Researcher: The target is a putative conserved secreted protein from an unclassified Synechococcus, and the binder is an antibody Fv.

Target: MGSSPALARPWLYLSSFSHGGTGEACLRDARIALADFGFTRDVETSRFDSQEGGHVEALLSNAPVRAKIECDPKLGVTSLAVTGLNNDLTYDKYSDLFDAEW

Starting design: VH: QVHLVQSGAEVKEPGSSVTVSCKASGGKNRNYLISWVRQAPGQGLEWMGGIILESGTATSAQRFQGRVTFTADESTTTVYMDLSSLRSDDTAVYYCARSHIFYMIGDDDGIKLFFESWGQGTLVTVSS VL: EIVMTQSPATLSLSSGERATLSCRASRSIGTNVAWYQQKPGQAPRLLIYDASSRRTGFSARFAGSGSGTEFTLTISSLQSEDSAIYYCQQFDSSGRFTFGQGTKVEIK

How does it sit?

Modeller: All structures and binding effects here are computed predictions, not laboratory results. Numbering is sequential along each chain, and binder residues are marked heavy or light.

Heavy CDR1 lies against target Phe17, Phe98 and Asp99. Heavy CDR3 spans the target's Trp11–Tyr13 stretch and helical Tyr91 and Tyr94, with heavy Arg98 salt-bridging target Asp99. The light chain meets target Asn87, Asp88, Tyr91 and Asp92. This is the parent sequence until a favored design replaces it.

Researcher: What do heavy G27N, N29Q and M104V do?

Modeller: The modelled interaction gets weaker. Heavy Gly27 normally bonds to target Asp99's backbone, heavy Asn29 meets target Phe17 and Phe98, and heavy Met104 meets target Trp11 and Tyr13. No reliable pose shows which swap matters.

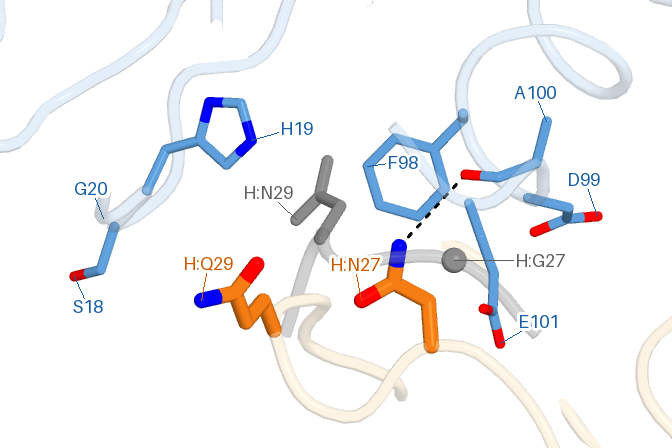
Heavy G27N and N29Q near target Phe98, Asp99 and Glu101, with old side chains gray, new ones orange and target residues blue. Throughout, dashed lines are the polar contacts of just the one model drawn; the description keeps to bonds found in a majority of the models.

Researcher: And heavy F114I?

Modeller: The calculation favors it, making it the parent sequence. Phenylalanine has no steady contact and isoleucine only grazes target Tyr91, so the benefit may be indirect. Heavy Asn29 gains a hydrogen bond to target Ser15, while heavy Ile105 loses its backbone bond to target Leu12.

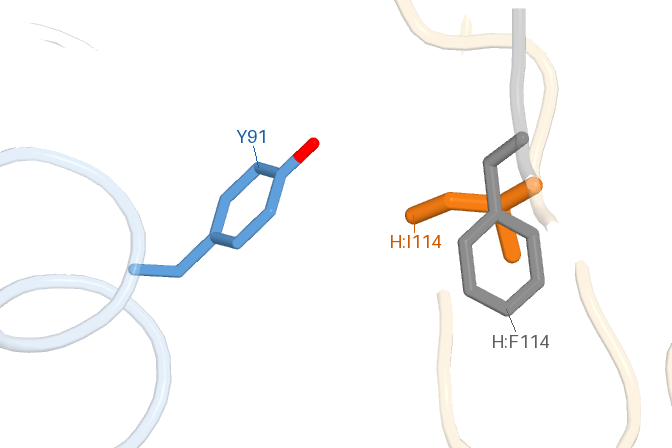
Heavy F114I beside target Tyr91.

Researcher: What about heavy I114T?

Modeller: It is disfavored by the calculation. Threonine also grazes target Tyr91, but those hydrogen bond changes reverse. This position may prefer a hydrophobic side chain smaller than phenylalanine.

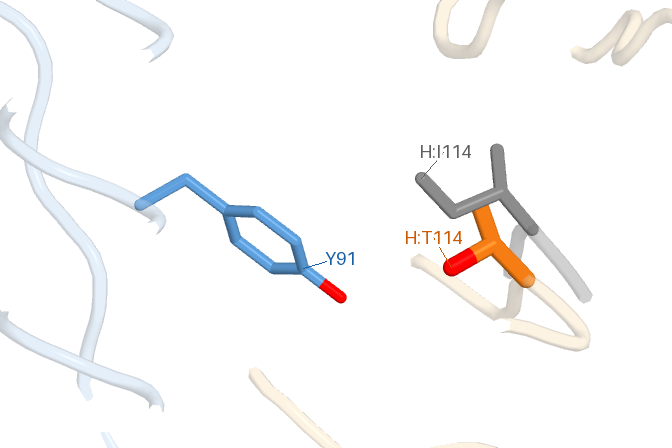
Heavy I114T beside target Tyr91.

Researcher: Heavy H100P and F102H with light R55K?

Modeller: The modelled interaction gets much weaker, with no dependable pose. In the parent sequence, heavy His100 lines the target helix, heavy Phe102 meets target Tyr13, and light Arg55 salt-bridges target Asp88 and Asp92. Proline could distort the loop, but its effect isn't isolated.

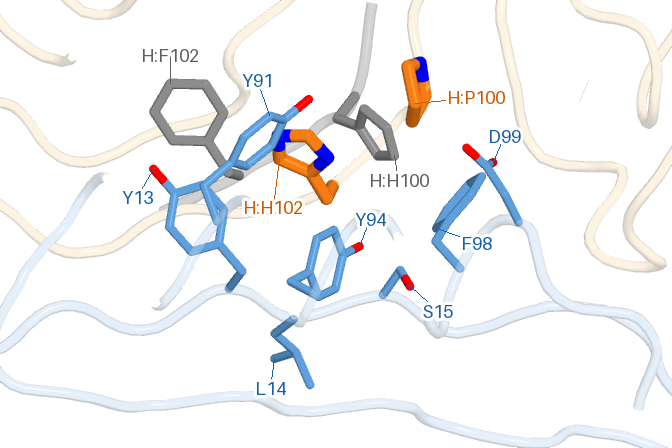
Heavy H100P and F102H near target Tyr13, Tyr94 and Phe98.

Researcher: Heavy I105L with light Y49K?

Modeller: The modelled interaction gets stronger, and both swaps carry forward. Light Tyr49's hydrogen bond to target Asp88 gives way to lysine's bonds to target Tyr13 and Asn87, while packing against target Tyr91 persists. Heavy residue 105 loses contact with target Leu12. Either swap could supply the gain.

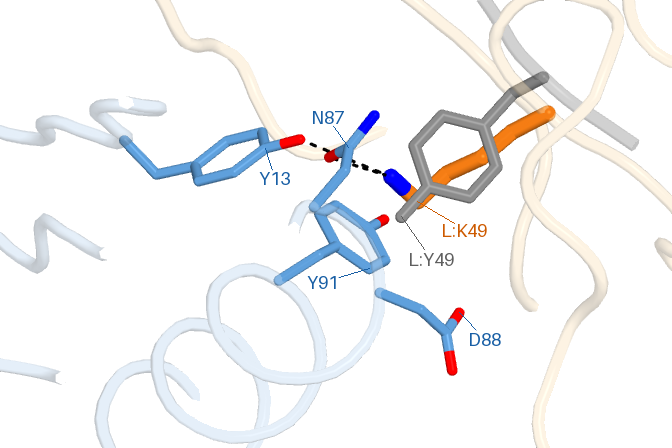
Light Y49K among target Tyr13, Asn87, Asp88 and Tyr91.

Researcher: Heavy G27N, H100R and M104V?

Modeller: The calculation disfavors this design. Heavy Arg100 adds a salt bridge to target Asp99, and heavy Val104 reaches target Trp11 and Tyr13. However, heavy Asn27 loses glycine's backbone bond to target Asp99, and heavy Asn29 leaves target Ser15, Phe17 and Phe98. That rearrangement may outweigh the gains.

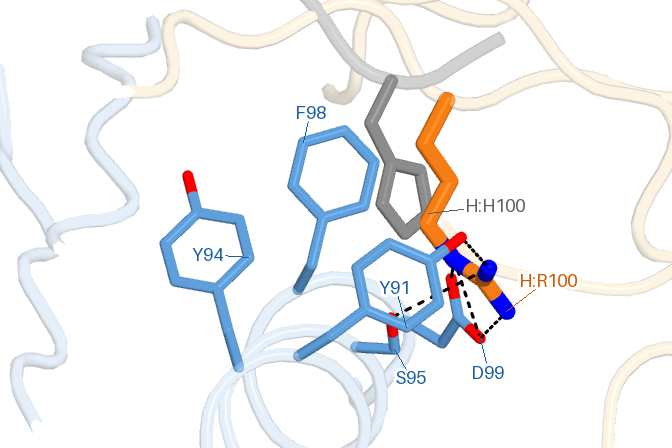
Heavy H100R near target Tyr91, Ser95 and Asp99.

Researcher: Heavy F102H and L105I?

Modeller: The modelled interaction becomes far weaker. Both positions gain contacts, with target Tyr13 and Leu12 respectively, but heavy Asn31 and Glu54 stop packing against target Phe17. Engaging one patch may pull the binder from another.

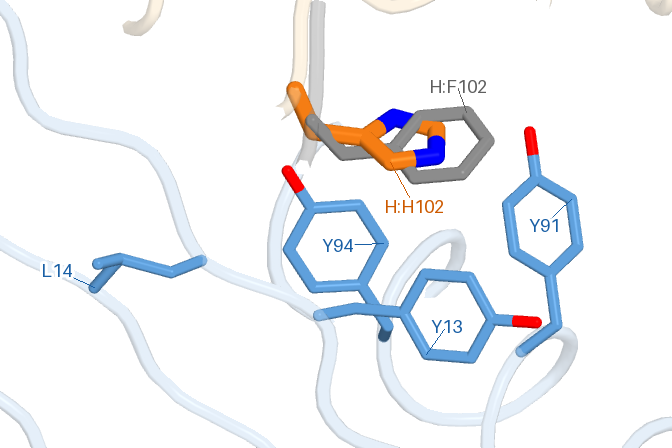
Heavy F102H near target Tyr13 and Tyr94.

Researcher: Heavy G27N, H100R and D107S?

Modeller: The calculation strongly disfavors them. Again the new salt bridge to target Asp99 comes with loss of the backbone bond there and of heavy Asn29's contacts. Heavy residue 107 has no steady contact before or after, so the size of the drop is unexplained.

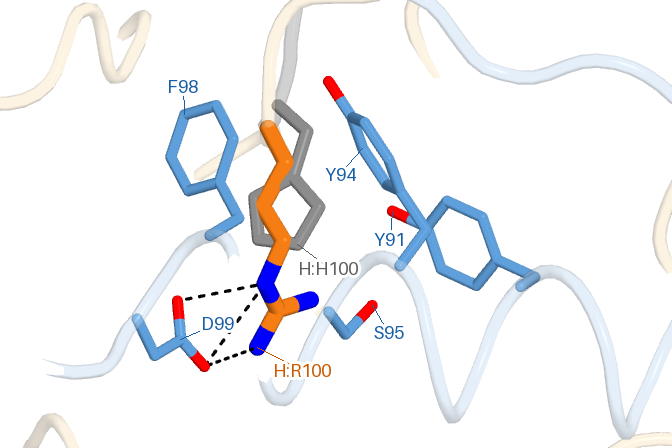
Heavy H100R near target Ser95, Phe98 and Asp99.

Researcher: Heavy E54I and E116G with light K49Y?

Modeller: This design has a much weaker modelled interaction and cannot be placed reliably. Isoleucine cannot reproduce heavy Glu54's side-chain hydrogen bonds to target Ser18, and glycine removes a side chain brushing target Tyr91. Light Lys49's bonds are also at stake, so the cause stays open.

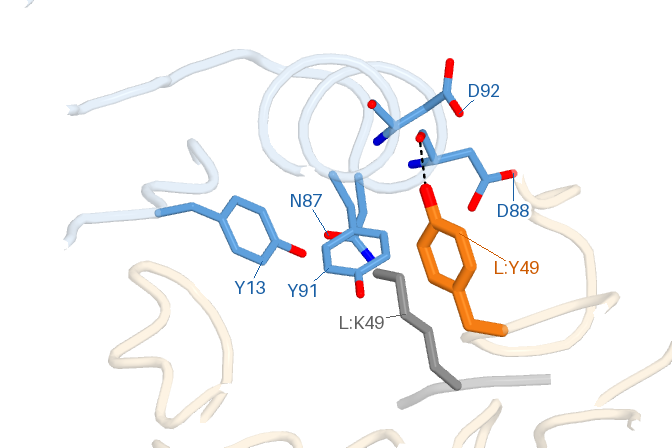
Light K49Y near target Tyr13, Asn87 and Tyr91.

Researcher: What does heavy H100R do alone?

Modeller: It weakens the modelled interaction. Arginine gives up histidine's packing against target Tyr94, hydrogen-bonds to target Tyr91 and salt-bridges target Asp99. Heavy Asn29 loses its bond to target Ser15, but the contacts don't clearly explain the decline.

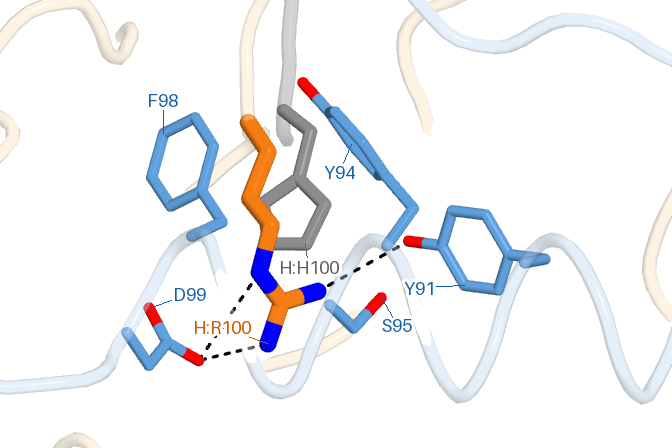
Heavy H100R near target Tyr91, Tyr94 and Asp99.

Researcher: And heavy K28E?

Modeller: That swap is strongly disfavored by the calculation, leaving the pose uncertain. Lysine only brushes the target, including Glu101 and Trp102. Glutamate may be repelled by this acidic end of the chain, so even a glancing position can matter.

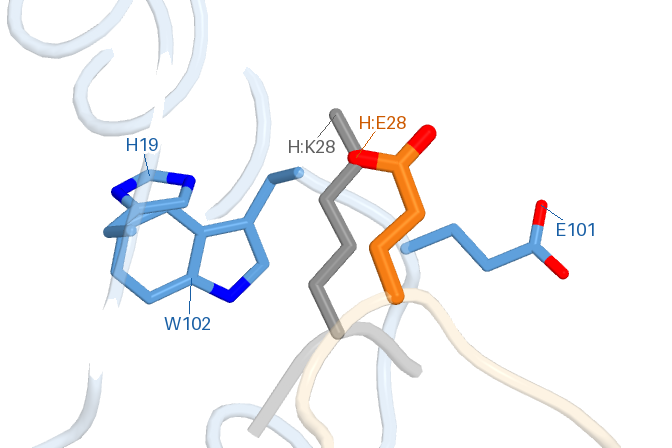
Heavy K28E near target His19, Glu101 and Trp102.

Researcher: Heavy L105I with light K49F?

Modeller: The modelled interaction gets weaker. Heavy Ile105 picks up target Pro10 and Trp11. Light Phe49 rests against target Asn87, Asp88 and Tyr91 but lacks lysine's hydrogen bonds. The swaps' contributions can't be separated.

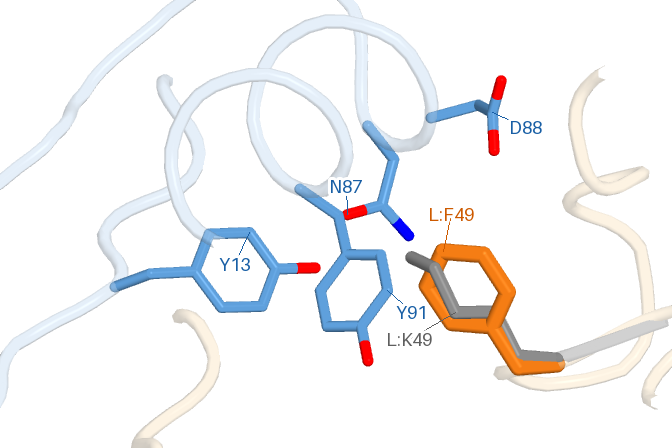
Light K49F among target Asn87, Asp88 and Tyr91.

Researcher: Heavy N29F?

Modeller: The modelled interaction is far weaker, and no trustworthy pose emerges. Asparagine hydrogen-bonds to target Ser15 while fitting against target Phe17 and Phe98. Phenylalanine cannot make that bond and is probably too bulky, despite the aromatic neighbours.

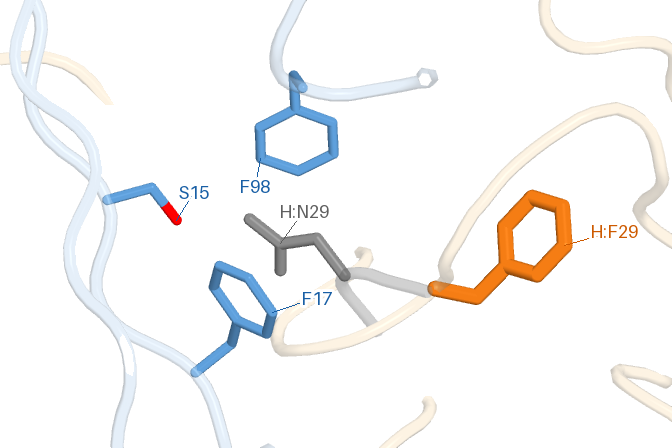
Heavy N29F, laid onto the earlier design's pose, near target Ser15, Phe17 and Phe98.

Researcher: Heavy N29S, Y32E and D107F?

Modeller: The calculation disfavors them by a wide margin and leaves the pose unresolved. Heavy Asn29 and Tyr32 both contact target Phe98, whereas heavy Asp107 has no steady partner. Shortening the asparagine and replacing the tyrosine with an acid may spoil packing around that ring.

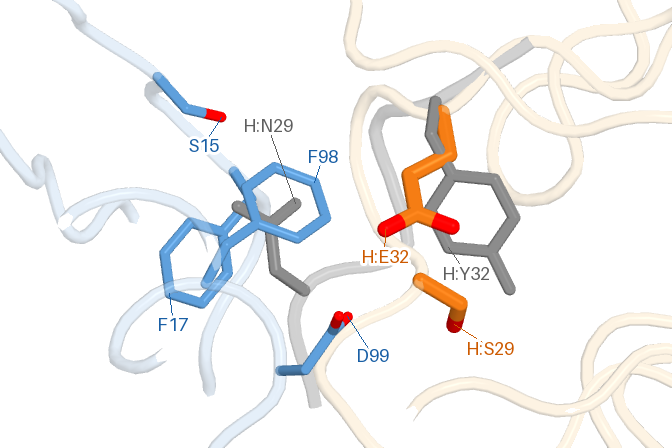
Heavy N29S and Y32E, laid onto the earlier design's pose, near target Phe17 and Phe98.

Researcher: Light K49E?

Modeller: It makes the modelled interaction much weaker, with no reliable placement. Lysine bonds to target Tyr13 and Asn87. Glutamate would put negative charge near target Asp88, making repulsion a likely cause.

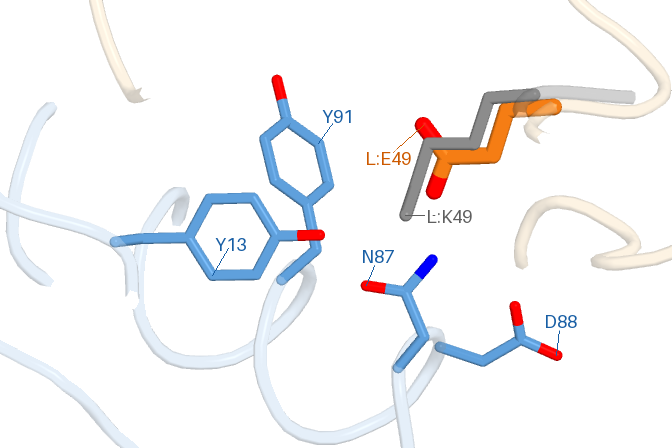
Light K49E near target Tyr13, Asn87 and Asp88.

Researcher: Heavy N29S and F102Y with light R55K?

Modeller: This design is strongly disfavored by the calculation, and its pose is uncertain. Heavy Phe102 has no steady contact to lose. Serine may fall short of heavy Asn29's partners, and lysine may not span target Asp88 and Asp92 as arginine's broad tip does.

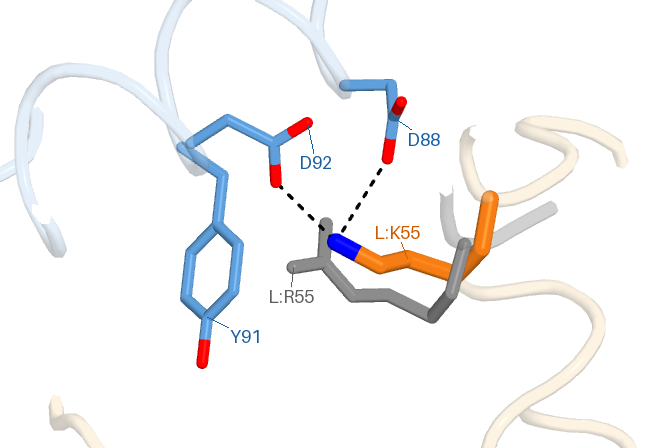
Light R55K near target Asp88, Tyr91 and Asp92.

Researcher: Heavy Y32F and I114R with light S53Y?

Modeller: The modelled interaction gets far weaker, without a dependable pose. Heavy Tyr32 normally meets target Phe98, and light Ser53 meets target Asn87. Added bulk at light 53 or charge at heavy 114 could be responsible, though heavy Ile114 has no steady contact here.

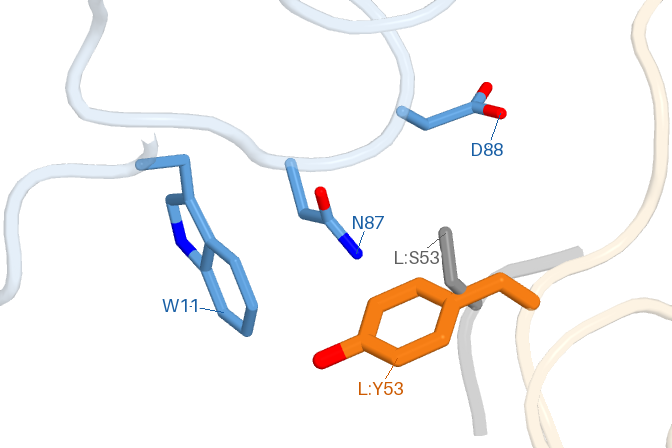
Light S53Y near target Trp11, Asn87 and Asp88.

Researcher: Heavy H100R and E116D with light K49F?

Modeller: The modelled interaction gets stronger, and all three are kept. Where histidine only packs, heavy Arg100 hydrogen-bonds to target Tyr91 and Ser95, bonds through its backbone to target Tyr94, and salt-bridges target Asp99. Heavy Asp116 hydrogen-bonds to target Tyr91, which glutamate merely brushes. Light Phe49 trades lysine's bonds for packing across target Asn87, Asp88 and Tyr91.

Heavy H100R is disfavored alone, as is light K49F alongside heavy L105I. The swaps may cooperate around target Tyr91, but heavy E116D's own effect is unknown.

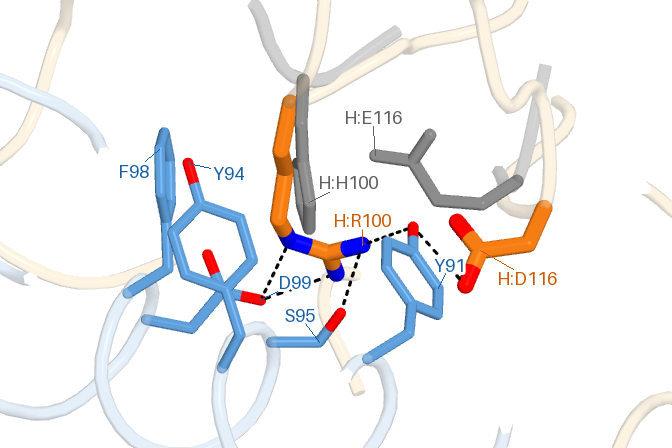
Heavy H100R and E116D near target Tyr91, Ser95 and Asp99.

Researcher: Which design is best overall?

Modeller: That one, carrying heavy H100R, I105L, F114I and E116D, and light Y49F. The calculation strongly favors it over the start, with moderate confidence in its interface.

Final design: VH: QVHLVQSGAEVKEPGSSVTVSCKASGGKNRNYLISWVRQAPGQGLEWMGGIILESGTATSAQRFQGRVTFTADESTTTVYMDLSSLRSDDTAVYYCARSRIFYMLGDDDGIKLIFDSWGQGTLVTVSS VL: EIVMTQSPATLSLSSGERATLSCRASRSIGTNVAWYQQKPGQAPRLLIFDASSRRTGFSARFAGSGSGTEFTLTISSLQSEDSAIYYCQQFDSSGRFTFGQGTKVEIK

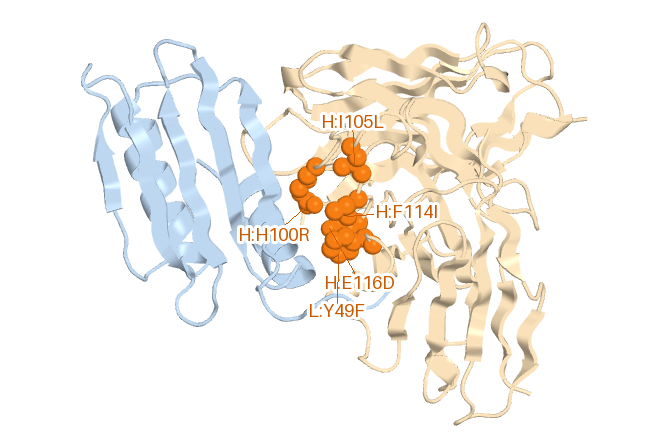
The final complex, with the target pale blue, the binder pale orange and side chains that differ from the start as orange spheres.

Researcher: What does this target want from a binder?

Modeller: The predictions favor arginines facing its acidic helix: heavy 98 at target Asp99, and light 55 at target Asp88 and Asp92. Around target Tyr91, they favor compact, hydrophobic heavy Ile114, plus heavy Arg100, heavy Asp116 and light Phe49 as a set. Near target Ser15, Phe17 and Phe98, they favor small, polar heavy Asn29. Keeping heavy Gly27, Tyr32 and Glu54 also looks useful, though that evidence comes from combined swaps.

They disfavor glutamate at heavy 28 or light 49, a bulky ring at heavy 29, threonine at heavy 114, and arginine introduced alone at heavy 100.